The target is a putative NUDIX hydrolase, of which this sequence may be a single domain.

Target sequence: MICRTSNKSRPAGETRVNDETTERQARPFHMRVFIRFLHFVFLLTRGATLGVRAACFDENGRIFMVRHTYLPGWYLPGGGVERGETLLAALHKEIREEGNLEAASKPELFHVYLNLEGSNRDHVALYRLDVIQTRPKKPDHEIAESGFFDLSALPEGVTPATHRRLAELAGKAAVTDHW

Starting minibinder sequence: MSEEERKLADEVEEAIRDARDFVRELIEEKAGEISPETLAQARYTYIAFLRLEELLREAREGGAAREPVRRFRKMLRRTAALMTRLMALLARDQ

A model of the two together, with the target as the first chain:
Amino acid sequence: MICRTSNKSRPAGETRVNDETTERQARPFHMRVFIRFLHFVFLLTRGATLGVRAACFDENGRIFMVRHTYLPGWYLPGGGVERGETLLAALHKEIREEGNLEAASKPELFHVYLNLEGSNRDHVALYRLDVIQTRPKKPDHEIAESGFFDLSALPEGVTPATHRRLAELAGKAAVTDHW
Amino acid sequence: MSEEERKLADEVEEAIRDARDFVRELIEEKAGEISPETLAQARYTYIAFLRLEELLREAREGGAAREPVRRFRKMLRRTAALMTRLMALLARDQ
Repeated sequence: MICRTSNKSRPAGETRVNDETTERQARPFHMRVFIRFLHFVFLLTRGATLGVRAACFDENGRIFMVRHTYLPGWYLPGGGVERGETLLAALHKEIREEGNLEAASKPELFHVYLNLEGSNRDHVALYRLDVIQTRPKKPDHEIAESGFFDLSALPEGVTPATHRRLAELAGKAAVTDHW
Repeated sequence: MSEEERKLADEVEEAIRDARDFVRELIEEKAGEISPETLAQARYTYIAFLRLEELLREAREGGAAREPVRRFRKMLRRTAALMTRLMALLARDQ
């Protein structure tokens, strides 16, 4: 019985011109564009992984929400926490920027969530507080629309994540750990 | 500012412009080849890139002042999230 094995070793002498390996390692143009963009994102932002969101209530119990020019739907105001910045400092900064809001009660940390739509390490701290609006928030390049809404008459397009948070805040759903 | 800082800023601007142009081409030339969800995401991502370029210009004109740079970084994070979602949807459409 003759056992034939196909035992083809690589040719002797590694050539600098391994075109098949080089071609297989080349990325499509759109992936090179995306990877280069992400490189500068990480370089310039240092990979921040913590954010705040705010359930801001006026004296009539209405909640403040924003609609961004670059994002579908209605969201609670918020943003990322910078290096060397406390969560409360970030909270006050973001509500001031996005709504001209100042705290009228001590902000209460409600819960911290893992946001799977970002990196695996993106956590969002949700605060609840009463606010006053120091001046009207006019539309700008980032905020297309904003205002206070009755909880029984929220605008169309409030995101599912925001609906979940509102149900939890009202005690109508068990608090979860994911945004 | 230093020559090294100016070169970095030019490279950042080029990377942003190239990414914006890719997204514009999806909208203008590939709309019939991608899902409605992906097209909607592309349109929002494009708006984000336009704002990001405005903020980069403001940060460069302000001589690296803290507030314009901070606003640029905030928008950069948001634009990155939108772009990442777009690329995931594009992969799903194939």

All structures and binding outcomes here were computed, and none was measured.

## Mutant 1: V12I+R51K+M87F

In the starting binder, which served as the first baseline, V12 lay against the target's F40 and L44, R51 hydrogen-bonded to its H141 and paired with E142, and M87 met F34. The mutant was inferior by the score. It could not be placed reliably on the target, leaving the responsible edit unknown.

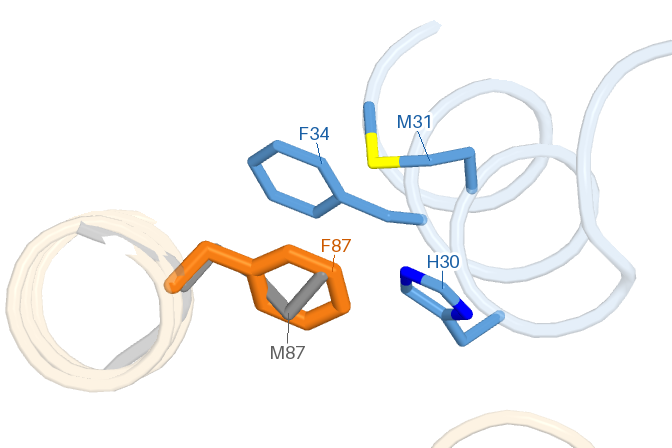
M87F near target H30, M31 and F34, with the mutant laid onto the earlier design's pose (old side chain gray, new one orange, target residues blue). Only one of the repeated predictions is pictured each time, with dashes for its possible hydrogen bonds; some don't hold up in repeat predictions, and the text doesn't count them.

## Mutant 2: Y44F+R51K

Binder Y44, on helix 2, rested on the target loop Y70, L71 and P72, while R51 held target H141 and E142. Predicted binding was essentially unchanged, and the baseline stayed. Neither new residue kept a steady contact, and binder E54 lost its hydrogen bond to target H141. The contacts do not explain why these losses cost so little.

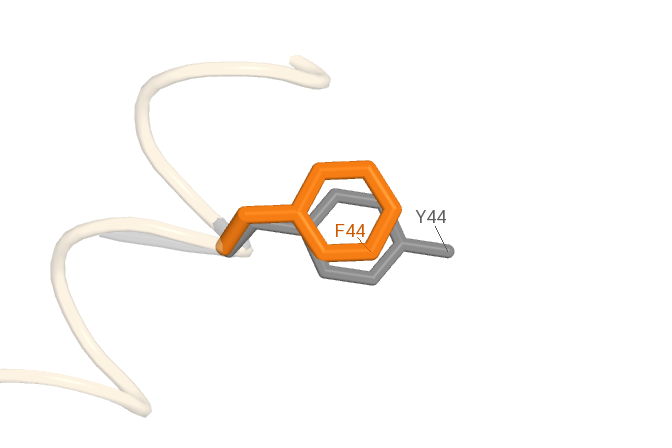
Y44F, with the old binder laid onto the new pose and no target residue close enough to draw.

## Mutant 3: E14D+L76N

Binder E14 formed a salt bridge with target R36, and binder L76 sat among target F37, V41, L44 and T45. The edits were predicted to weaken binding. No dependable pose emerged. Polar asparagine plausibly suited that greasy patch poorly, though the shorter acid at 14 may have contributed.

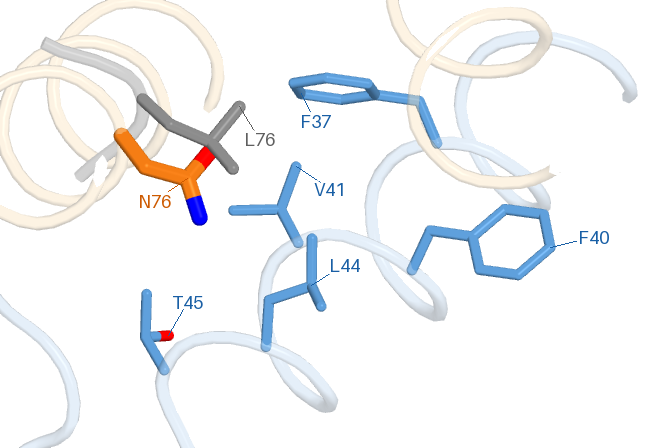
L76N with target F37, F40, V41, L44 and T45.

## Mutant 4: L8W+I47K+F49V

Binder L8 touched target F40, I47 touched T69 and Y70, and F49 touched F37. By the score this mutant was inferior to the baseline. Its placement was uncertain. Added bulk at 8, a charge at 47 or the loss of a ring at 49 could each have disturbed a nonpolar contact.

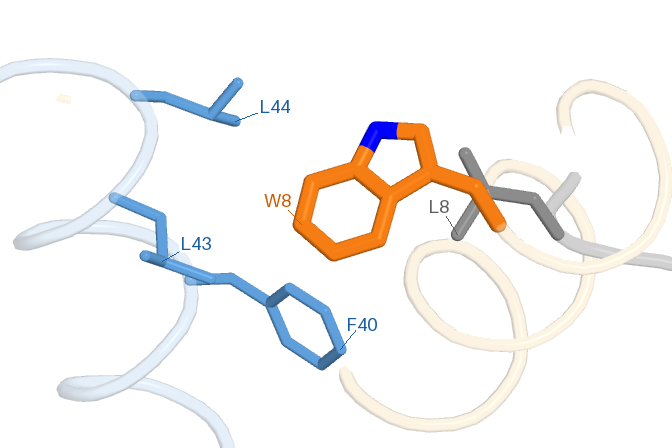
L8W with target F40, L43 and L44.

## Mutant 5: E11I+I47H+K74E

Binder E11 leaned on target F40 and I47 on T69 and Y70, while K74, on helix 3, formed salt bridges with target E94, E97 and E98. Predicted binding weakened greatly. The model settled on no trustworthy arrangement. Putting an acid against clustered glutamates was the likeliest cause, although that edit was not tested alone.

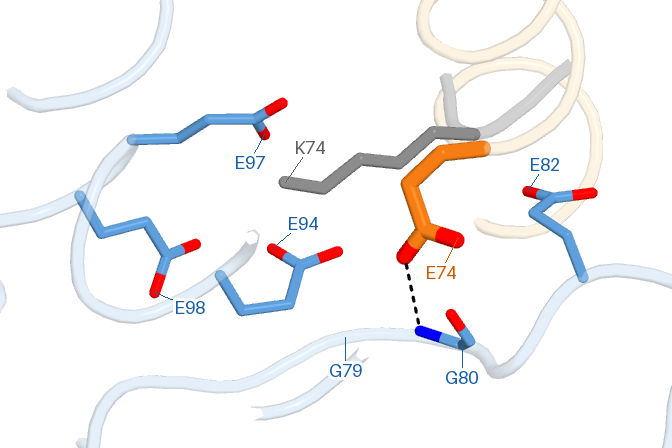
K74E with target G79, G80, E82, E94, E97 and E98.

## Mutant 6: Y44F+L82Q

Binder Y44 lay along target Y70, L71 and P72, and binder L82 also met Y70. The pair was predicted to strengthen binding and was carried forward in the new baseline. F44 kept the loop contacts and added target T69, Q82 only brushed Y70 and L71, and binder L52 reached target F37. The tyrosine hydroxyl seemed dispensable, but Y44F had brought no gain alongside R51K, so neither edit could take sole credit.

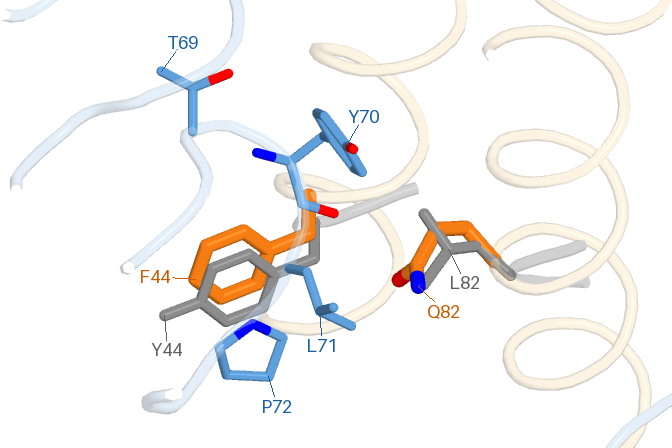
Y44F and L82Q with target T69, Y70, L71 and P72.

## Mutant 7: A15P+L76I

Binder A15, within helix 1, faced target R36 and F40, and binder L76 touched target F37, V41 and L44. The result was inferior by the score. P15 kept both neighbors, whereas I76 lost L44, which binder L8, F72 and R73 picked up. Proline lacks the backbone hydrogen that a helix uses for bonding, so strain may have contributed, as may the altered branching at 76.

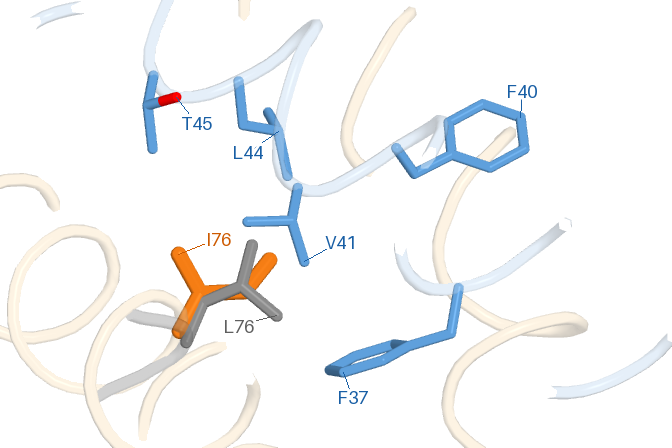
L76I with target F37, F40, V41, L44 and T45.

## Mutant 8: A15D+L76I

These edits again replaced binder A15, beside target R36 and F40, and binder L76, beside target F37, V41 and L44. They were predicted to weaken binding sharply. D15 gained a salt bridge with R36, but positions 8, 11 and 15 all lost F40, and I76 again missed L44. Since mutant 7 shared L76I, the extra loss pointed to aspartate, whose charge probably sat badly beside the F40 ring.

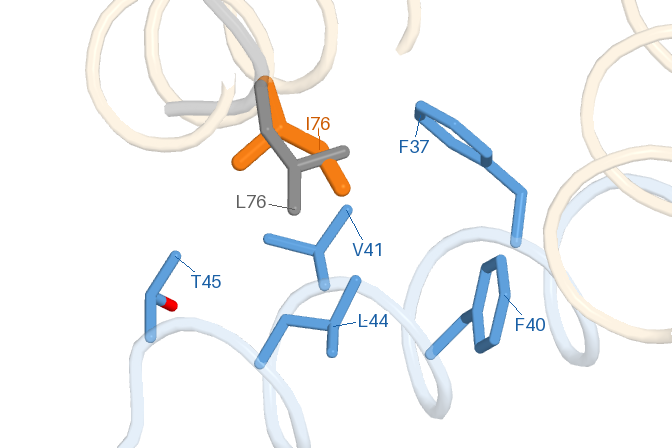
L76I, here from the A15D mutant, with target F37, F40, V41, L44 and T45.

## Mutant 9: E11L+A15E+A48F

Binder E11 and A15 shared target F40, A15 also met R36, and A48 faced target Y70. The score put this mutant far below the baseline. It had no reliable bound structure. An acid at 15 may again have been unwelcome, and a ring may have been too large for position 48.

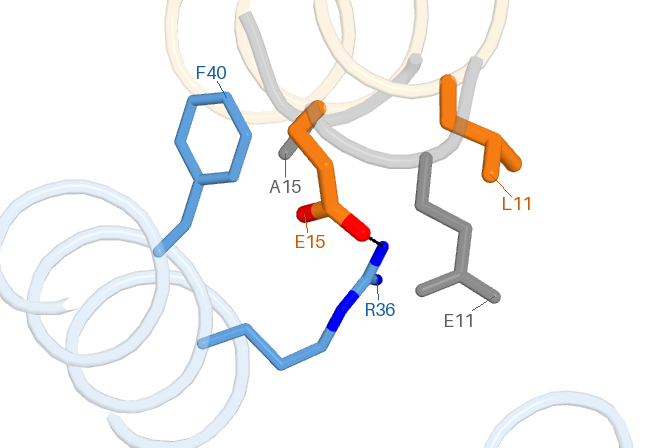
A15E and E11L with target R36 and F40.

## Mutant 10: L8F+A80G+Q82M

Binder L8 contacted target F40, A80 contacted V41, and Q82 grazed Y70 and L71. Binding was predicted to weaken. F8 spread over target F40, L43 and L44, and M82 settled against Y70 and L71, but G80 only skimmed the target and binder F44 and I47 lost T69. Those losses, or glycine's tendency to loosen a helix, may have outweighed the added packing.

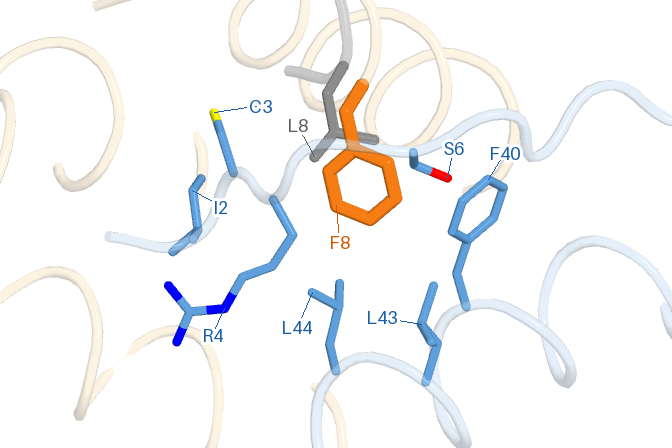
L8F with target I2, C3, R4, S6, F40, L43 and L44.

## Mutant 11: L52F+A81P+M83F

Binder L52 touched target F37, A81 had no lasting partner, and M83 lay on target F34 and F37. This mutant was superior by the score and became the baseline, with all its edits retained.

The binder shifted on the target. F83 met target F37 and L38, P81 met E117, and F52 made no consistent contact. Binder F22 and F49 gained target F34 and R71 paired with target E142, while contacts with target L44 and T45 were lost. Better coverage of the target's aromatic helix may explain the gain, which could not be assigned to one edit.

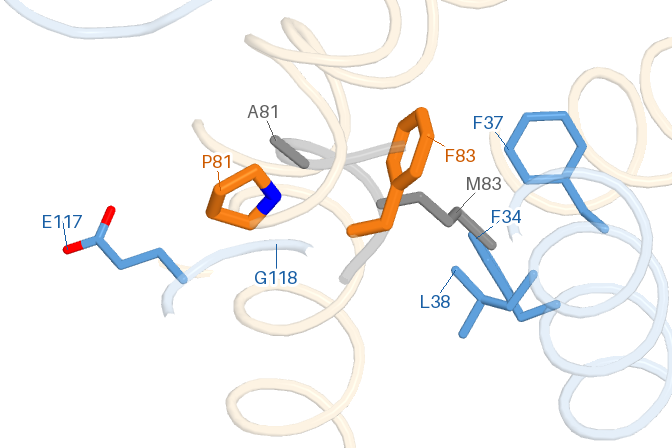
M83F and A81P with target F34, F37, L38, E117 and G118.

## Mutant 12: E11G+E14R+L90I

Binder E11 lightly touched target R36 and F40, E14 paired with R36, and L90 had no regular contact. The score showed no real change, so the baseline was kept. G11 still grazed F40, R14 lost R36, and I90 reached target H30. Either the salt bridge mattered little or the new contact offset its loss.

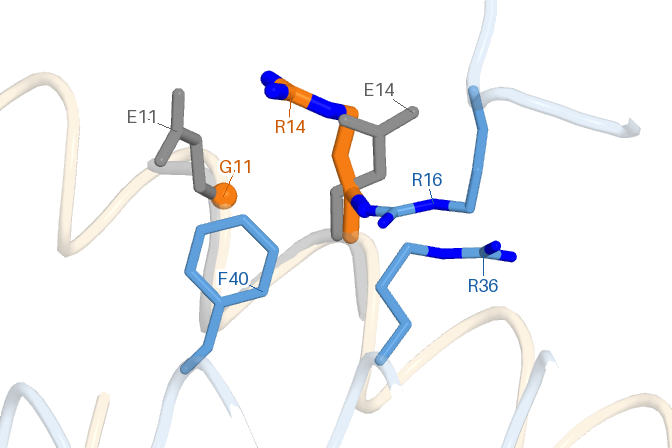
E14R and E11G with target R16, R36 and F40.

## Mutant 13: T79L+Q94M

Binder T79 sat against target Y70, while Q94, the binder's last residue, made no steady contact. A large weakening of binding was predicted. The complex could not be modelled with confidence. Crowding by leucine in the midst of the interface seemed a likelier cause than the change at the tail.

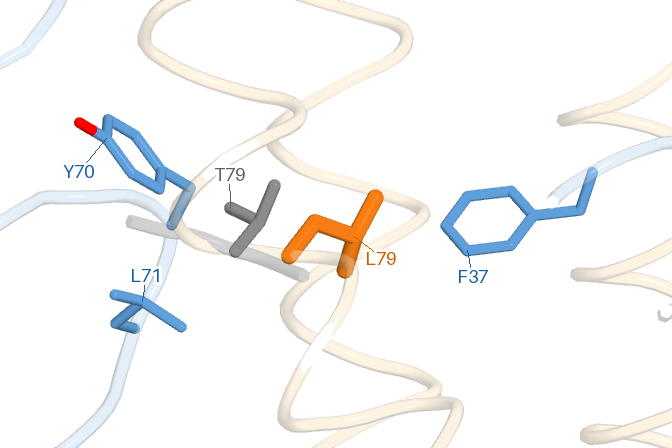
T79L with target F37, Y70 and L71.

## Mutant 14: F44Y+F49E+R70L

Binder F44 covered target Y70, L71 and P72, F49 met target F34 and F37, and R70 formed salt bridges with target E94 and E97. The mutant proved inferior by the score. Y44 kept the loop and added T69, but E49 lost both rings and L70 retained only a contact with target E82. Giving up aromatic packing and charge pairing together probably accounted for the decline.

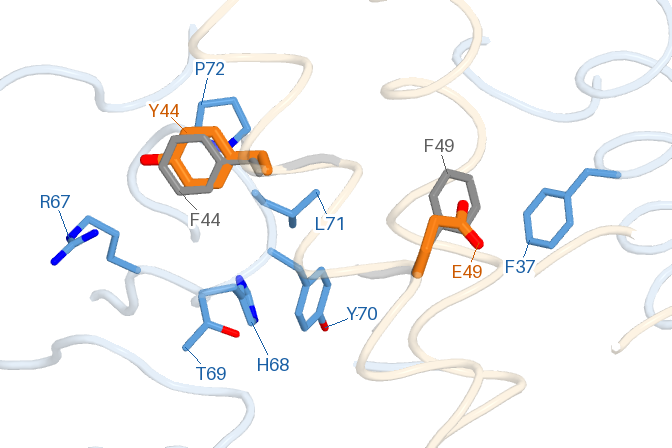
F44Y and F49E with target F37, R67, H68, T69, Y70, L71 and P72.

## Mutant 15: K74R+R78K

Binder K74 paired with target E94, E97 and E98. Binder R78 paired with E98 and hydrogen-bonded to target H68 and the backbone of target L76 and G78. Although they preserved charge, the swaps were predicted to weaken binding. R74 traded E97 for E142, and K78 lost the L76 backbone bond and its packing against target H68 and L71. Arginine's flat, branched tip can serve more partners than lysine's amine, which may matter at 78.

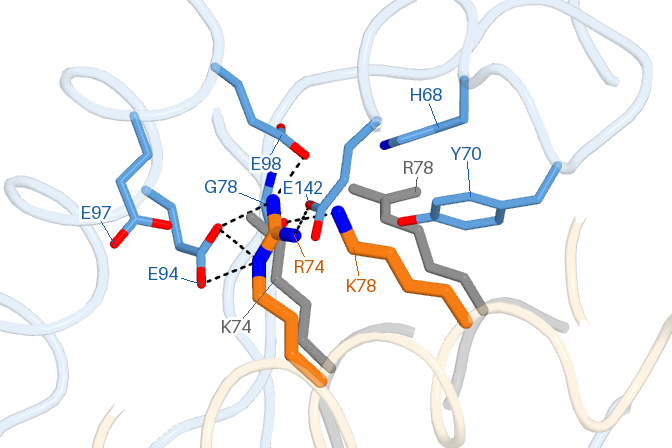
R78K and K74R with target H68, Y70, G78, E94, E97, E98 and E142.

## Mutant 16: D18L+F44L+R51Q

Binder D18 formed a salt bridge with target R36, F44 lay on target Y70, L71 and P72, and R51 paired with target E142. By the score the mutant was greatly inferior. L18 merely brushed target V33, L44 of the binder kept the loop contacts, and Q51 hydrogen-bonded to target T69 and the H141 backbone. Both salt bridges vanished, as did that of binder R71 with target E97. Their combined loss may explain the drop, since losing the contacts at 51 had been tolerated in mutant 2.

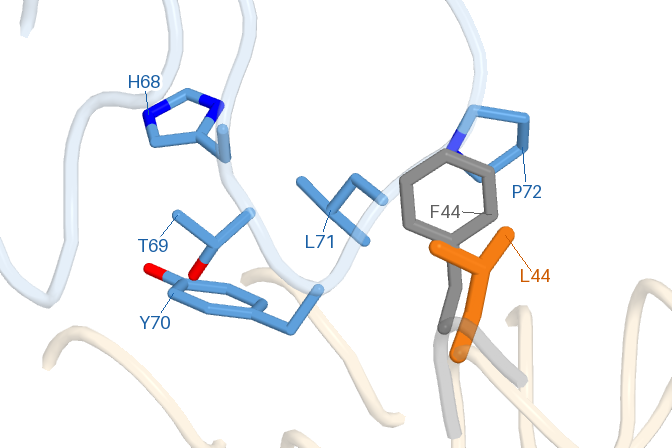
F44L with target H68, T69, Y70, L71 and P72.

## Mutant 17: A48Y+M87F

Binder A48 just reached target Y70, and M87 rested on target M31 and F34. The edits were predicted to weaken binding substantially. Y48 contacted target Y70, L71 and P72, and F87 contacted F34 and L38, but binder I16, I47 and F49 lost F37, Y70 and F34, respectively. The larger rings probably displaced neighboring contacts, consistent with the earlier mutants carrying A48F or M87F.

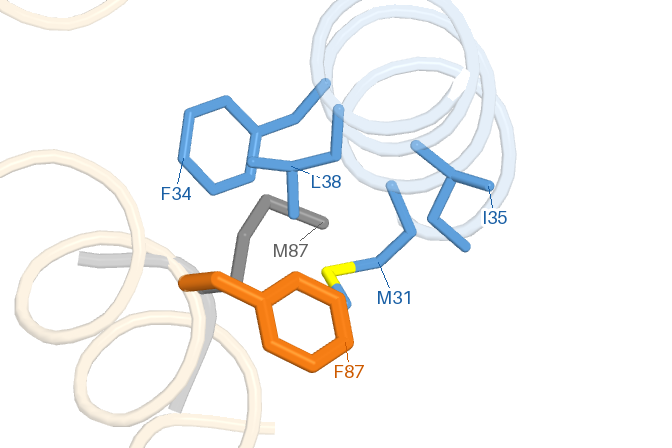
M87F with target M31, F34, I35 and L38, the old binder laid onto the new pose.

## Mutant 18: R51F+R78K

Binder R51 engaged target H141 and E142, while R78 bound target H68, L71, E98 and nearby backbone. This mutant was inferior by the score. F51 touched target Y70 and E142 without a salt bridge, and binder E54 lost H141. K78 again lost target L71 and the L76 backbone bond, which supported a preference for arginine without isolating it.

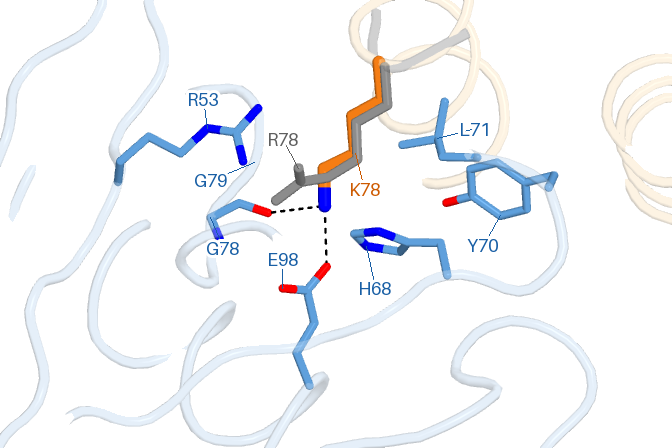
R78K with target R53, H68, Y70, L71, G78, G79 and E98.

## What the predictions favor

Mutant 11 was the best design overall, far superior to the start by the score and with a confidently predicted interface. It carried Y44F+L52F+A81P+L82Q+M83F.

Final sequence: MSEEERKLADEVEEAIRDARDFVRELIEEKAGEISPETLAQARFTYIAFLRFEELLREAREGGAAREPVRRFRKMLRRTAPQFTRLMALLARDQ

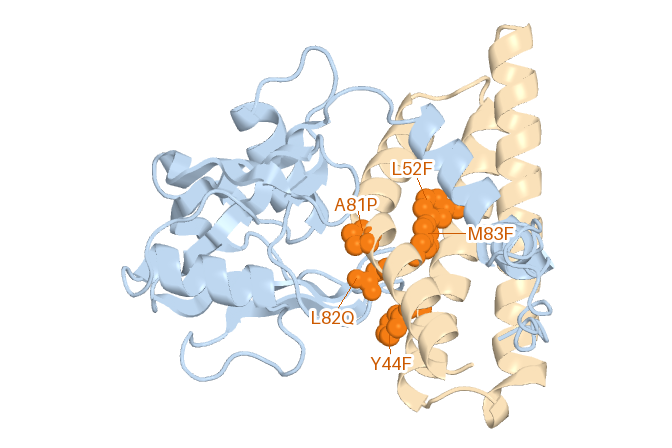
The whole final complex, with the target pale blue, the binder pale orange and side chains that differ from the start as orange spheres.

The predictions favor a binder that covers the target's hydrophobic helix (F34, F37, L38, F40 and V41) with nonpolar side chains: aromatics at binder positions 22, 49 and 83, leucine at 76, methionine at 87 and a small alanine at 15. The target's T69 to P72 loop suits a ring at 44 and isoleucine at 47, with small residues at 48 and 79.

The target's acidic E94, E97, E98 and E142 call for positive charge at binder 51, 70, 71, 74 and 78, preferably arginine at 78, where backbone hydrogen bonds join the salt bridge. Acids at binder 14 and 18 complement target R36, though the one at 14 appeared expendable.

Most edits were tested only in combination, so single-position lessons remain inferences. The predictions argue against acids at 15, 49 or 74, a polar residue at 76, lysine at 78, and extra bulk at 48, 79 or 87, where any new contact may come at the cost of existing ones.